A tryptophan sits on a loop of the translation elongation factor EFG/EF2 domain-containing protein, with prolines, glutamates and an arginine around it. This patch is the site for our 67-residue helical minibinder. Every structure and binding effect described here is computed, not measured.

Target: MTAVTATGEAFPPRPVRGVRARYVLQGGCGPFADAVVDFEPWEEGVHLEVAAGATVYGGAASQEGLARYHAALAEGVRAELAEQLPDAMVALALVVRRTGVHDVDTSEYAYRRAGQVAVREVLALLGAGGAGR

Starting binder: SVIDFLKDVTRELARNSPNPAIAARAGRVLKLIEDAGGDEEWMIRLFRRGNKDVPEANARLDRYLAQ

Both chains have a W42. Target W42 is that loop tryptophan, initially touched by binder V29, L32, L46 and R49. Mutations always refer to the binder, and each mutant is built from and compared with the current lead, the best design so far.

Problem: Are R45→A and L46→F bad news for binding?

Solution: Yes, predicted binding falls. In helix 3, R45 forms salt bridges with target D38 and E40, while L46 rests against target W42. The mutant has no reliable pose, so either mutation could be responsible.

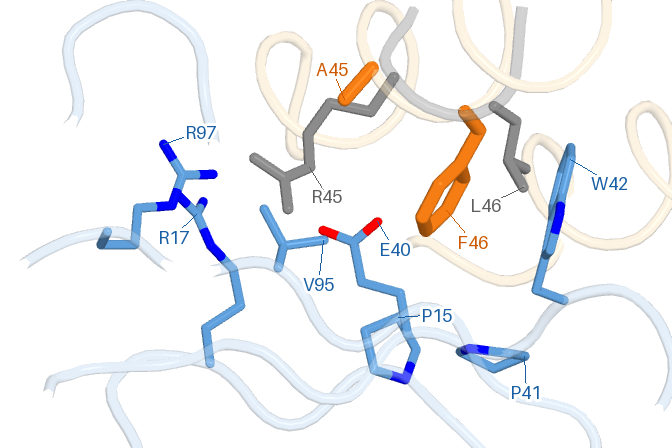
R45→A and L46→F near target E40, W42 and R97, with old side chains gray, new ones orange and target residues blue. Each close-up shows one of several predicted models, with close polar atoms joined by dashes; the description keeps to bonds found in a majority of the models.

Problem: Do R28→Y and R49→Y improve, impair or maintain binding?

Solution: They likely impair it. R28 in helix 2 pairs with target E43, and R49 in helix 3 with target E40 and E49. Neutral tyrosines cannot make these salt bridges, which may explain the mutant's uncertain placement.

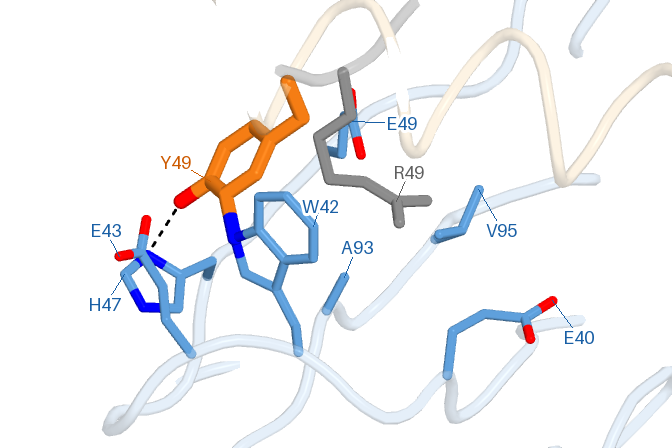
R49→Y beside target E40, W42 and E49.

Problem: Would W42→V and R49→K strengthen the binder's grip?

Solution: No, the modelled grip weakens. Binder W42 in helix 3 covers target P15, R17, E40 and P41. Valine is much smaller, and lysine keeps arginine's charge without its broad, flat tip. Either could explain why no clear pose emerges.

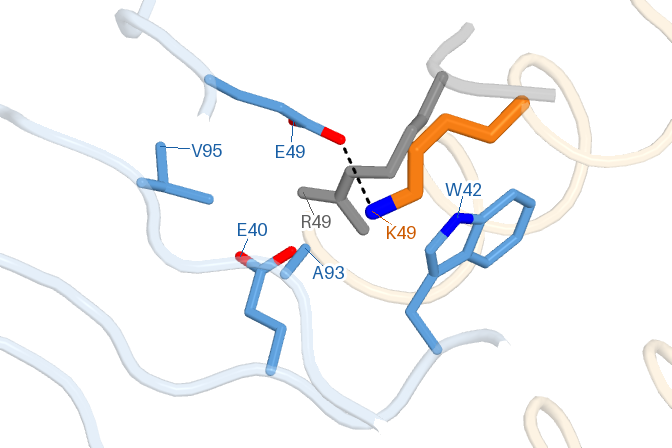
R49→K beside target E40, W42 and E49.

Problem: Do L46→T and R49→F spell trouble?

Solution: Yes, binding is expected to suffer, and the docking becomes uncertain. Threonine probably offers target W42 less nonpolar surface, while phenylalanine cannot replace the salt bridges to target E40 and E49.

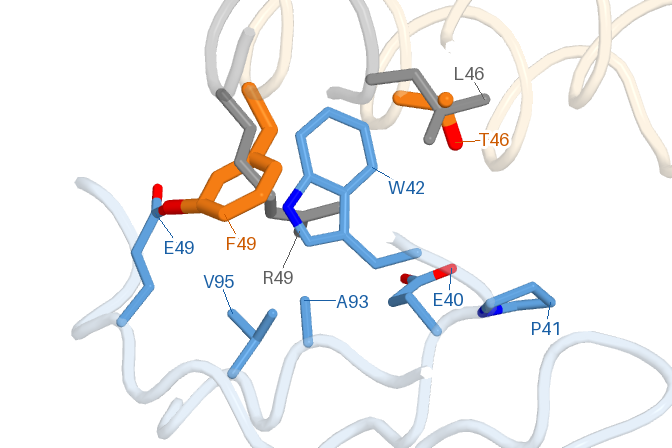
L46→T and R49→F near target E40, W42 and E49.

Problem: Is binding better, worse or unchanged with W42→L and L46→M?

Solution: Far better, by prediction. L42 keeps the contacts with target P15 and P41, and M46 reaches target P41 as well as W42. Binder E41 gains packing and a salt bridge with target R17, perhaps using room the tryptophan vacates. The pair shares the credit, and this mutant becomes the current lead.

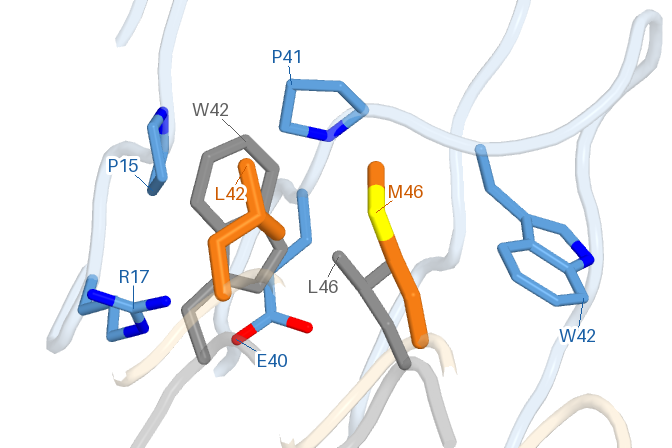
W42→L and L46→M against target P15, R17, P41 and W42.

Problem: Would R28→K and G50→P tighten the hold?

Solution: No, the predicted hold is far weaker, with no trustworthy pose. Lysine could in principle still pair with target E43. G50 only grazes target W42, but proline there may distort helix 3 right beside R49.

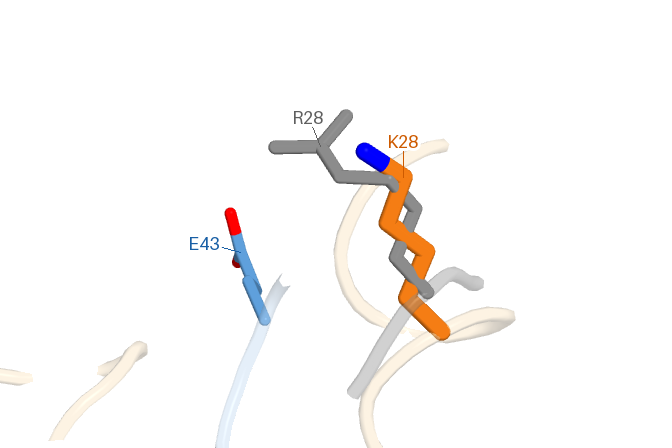
R28→K beside target E43.

Problem: Are R28→A and R49→Y harmful?

Solution: Yes, computed binding drops sharply and the binder finds no definite position. Again, both arginines facing target E43, E40 and E49 are gone, suggesting that charge pairing helps place the binder.

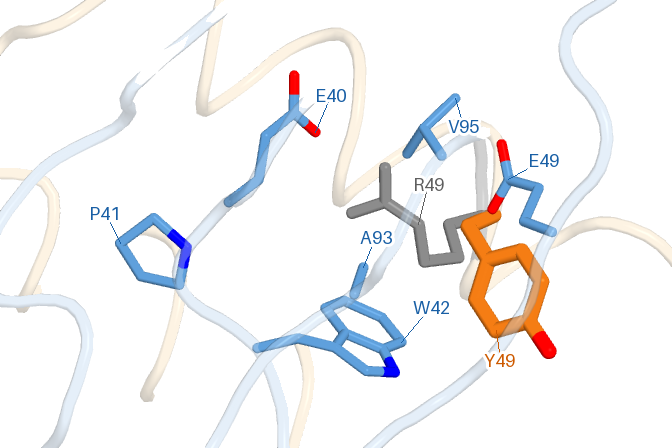
R49→Y laid onto the current lead's pose, near target E40, W42 and E49.

Problem: Do T10→L, R45→A, L65→E and A66→R help, hurt or leave binding alone?

Solution: They likely help. R45 pairs with target E40 but lies near the positive target residues R17 and R97. A45 merely brushes E40, so relief from repulsion may outweigh the lost bridge. Position 10 in helix 1 and positions 65 and 66 in helix 4 make no lasting target contact before or after, though they could contribute indirectly. All four mutations pass into the current lead.

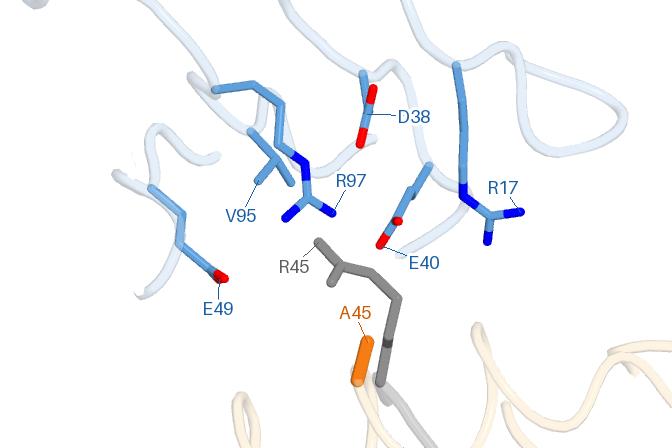
R45→A near target R17, E40 and R97.

Problem: Would L32→K, D39→A, L42→F and K52→E firm up the interface?

Solution: No, predicted binding is much weaker and the pose unresolved. L32 in helix 2 lies against target W42, and L42 against target P15, E40 and P41, where charge and extra bulk, respectively, may fit poorly. Loop residues D39 and K52 also give up the charges that pair with target R17 and E49.

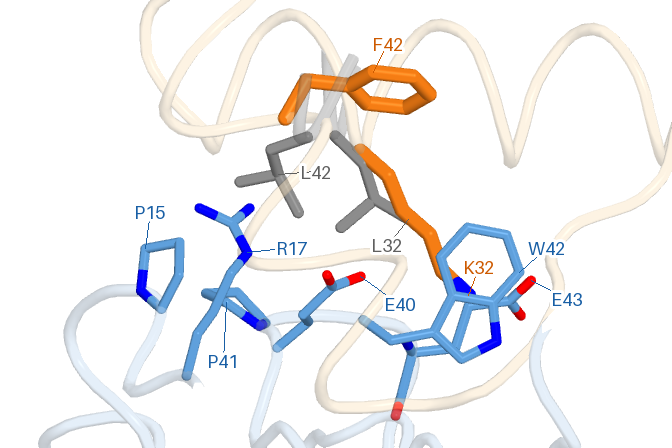
L42→F and L32→K laid onto the current lead's pose, near target P15, P41 and W42.

Problem: Are L32→T, R49→H, G50→I and K52→H bad news?

Solution: Yes, very bad in the prediction, which yields no dependable complex. Three of these positions border target W42. Histidine is also mostly neutral, making it a doubtful substitute in the salt bridges to target E40 and E49.

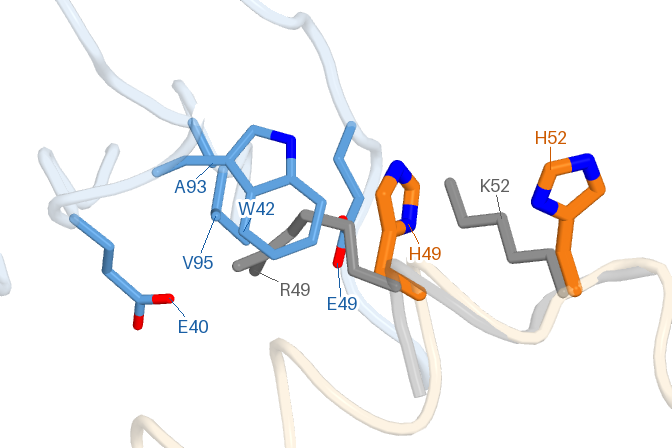
R49→H and K52→H laid onto the current lead's pose, near target E40, W42 and E49.

Problem: Will binding rise, fall or hold with R25→N and V29→E?

Solution: It likely falls steeply, leaving the placement unclear. In helix 2, R25 has no persistent target contact and V29 only skims target W42. A glutamate may be unwelcome near that ring and target E43, though the old contacts say little.

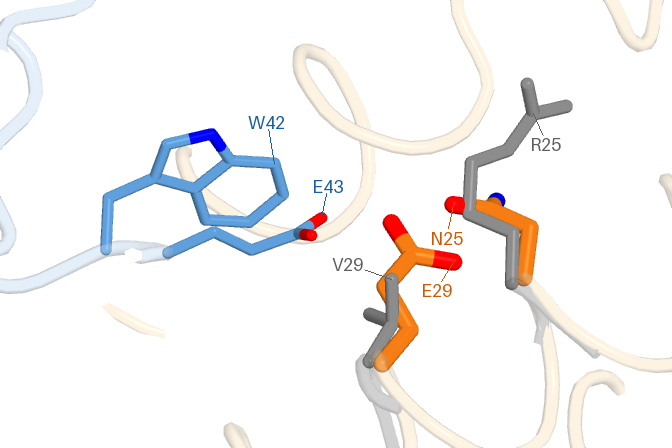
V29→E and R25→N laid onto the current lead's pose, with target W42 and E43.

Problem: Would G27→A, I44→V, V54→T and N58→Q strengthen the grip?

Solution: No, the modelled grip is far weaker, without a convincing pose. These positions, spread over helices 2 to 4 and a loop, have no regular contact with the target, so the contacts do not explain the loss.

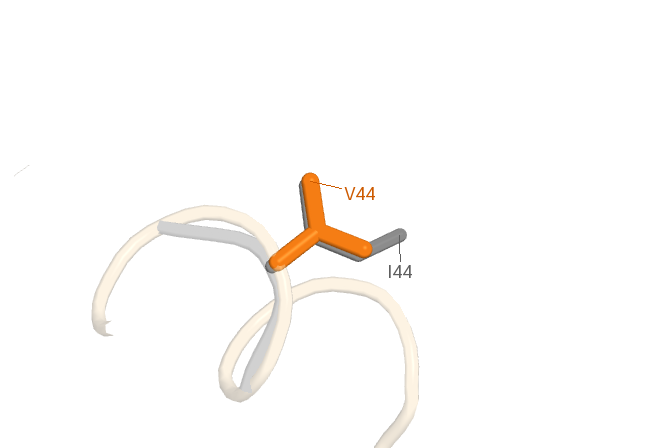
I44→V laid onto the current lead's pose, with no target residue close enough to draw.

Problem: Do L10→T, A45→R, M46→L and R66→A set binding back?

Solution: Yes, the predicted setback is large. All four restore starting residues. R45 regains its bridge to target E40 but again approaches target R17 and R97, while L46 keeps target W42 and loses P41. Positions 10 and 66 stay off the interface. Repulsion and reduced packing are both plausible causes.

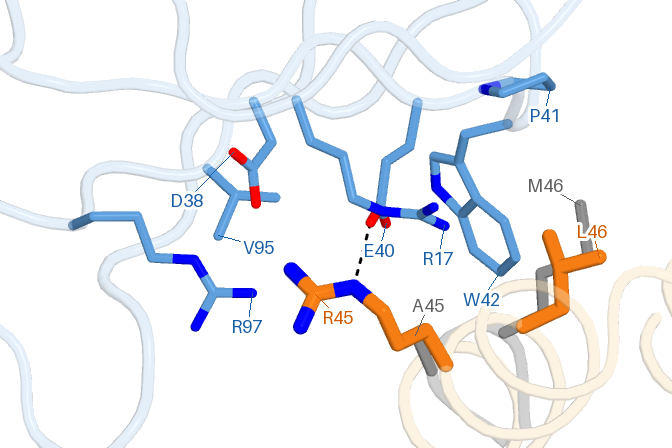
A45→R and M46→L near target R17, E40, P41, W42 and R97.

Problem: Do R28→F, L32→Y, E41→R and R49→Q improve, impair or maintain binding?

Solution: They likely impair it severely, and no pose is credible. The charges that pair with target E43, E40 and E49 disappear, and position 41 now shares the charge of target R17. Tyrosine may also crowd target W42.

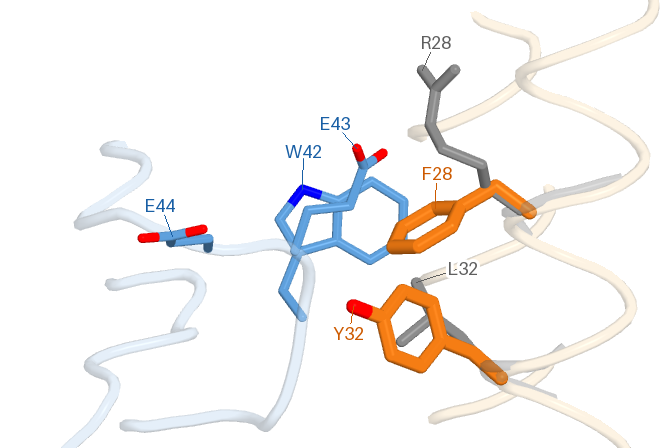
L32→Y and R28→F laid onto the current lead's pose, near target W42, E43 and E44.

Problem: Would S1→N and N19→D make the binder hold tighter?

Solution: No, predicted binding stays roughly where it was. Neither loop position engages the target consistently, before or after. The current lead stays as it is.

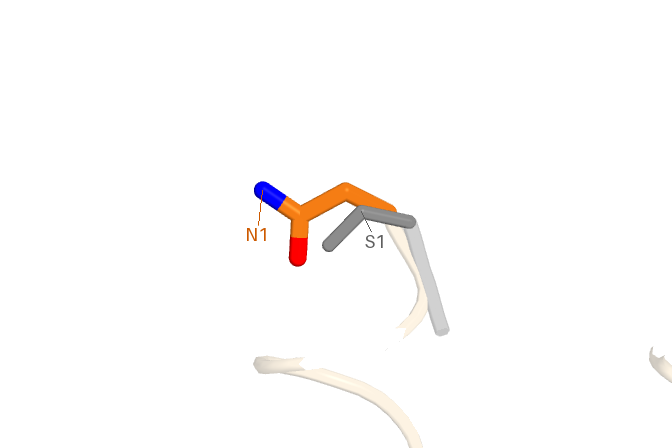
S1→N, with no target residue close enough to draw.

Problem: Are R25→N and R49→K bad for binding?

Solution: Yes, the computed loss is large and the docking unreliable. R49 bridges target E40 and E49 while lying against target W42 and A93, a combination lysine may not manage. However, R25→N has now appeared in two losing mutants and cannot be cleared, despite lying off the interface.

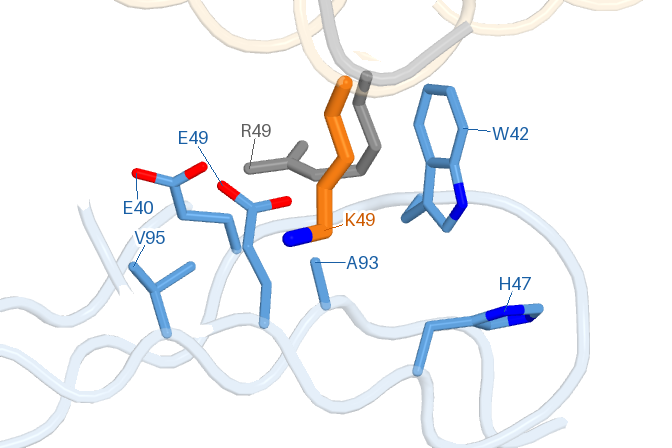
R49→K laid onto the current lead's pose, near target E40, W42, E49 and A93.

Problem: Is binding better, worse or unchanged with R25→Y, L32→E, D39→H and K52→I?

Solution: Likely far worse, with no settled pose. R25 has no stable target contact to lose, but L32→E puts charge where leucine meets target W42. The other two mutations probably cost the salt bridges to target R17 and E49.

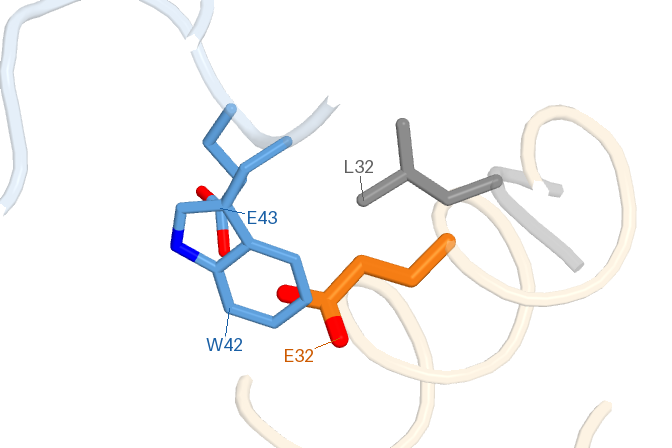
L32→E laid onto the current lead's pose, beside target W42 and E43.

The best design overall carries T10→L, W42→L, R45→A, L46→M, L65→E and A66→R. It is predicted to bind far better than the start, with a confidently modelled interface.

Final binder: SVIDFLKDVLRELARNSPNPAIAARAGRVLKLIEDAGGDEELMIAMFRRGNKDVPEANARLDRYERQ

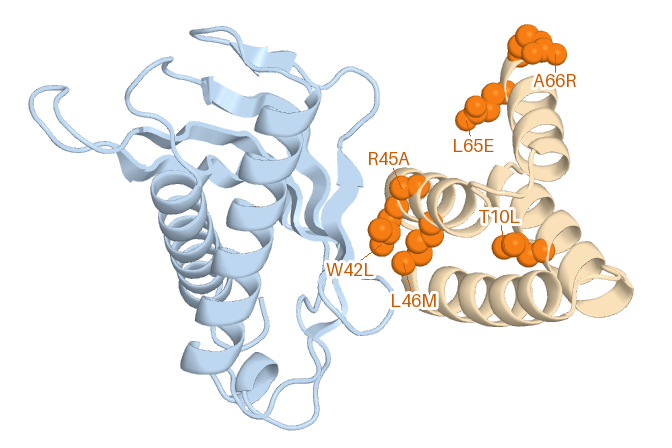
The final complex, with the target pale blue, the binder pale orange and side chains that differ from the start as orange spheres.

The predictions favor a core of medium-sized nonpolar side chains: binder L32 on target W42, L42 on target P15 and P41, and M46 spanning target P41 and W42. Around it they favor complementary charges, with binder R28 facing target E43, D39 and E41 facing target R17, and K52 facing target E49. Binder R49 does both jobs, bridging target E40 and E49 while resting on target W42 and A93. Every mutant replacing it fares worse, even with lysine, although none changes it alone.

They also lean toward a small, neutral residue at binder position 45, near target R17 and R97, though alanine there loses when paired with L46→F. Since all mutations come in groups, the warnings are inferences: avoid charge at binder positions 29 and 32, proline or bulk at 50, aromatic rings at 42 and 46, and removing the salt bridges around the final core.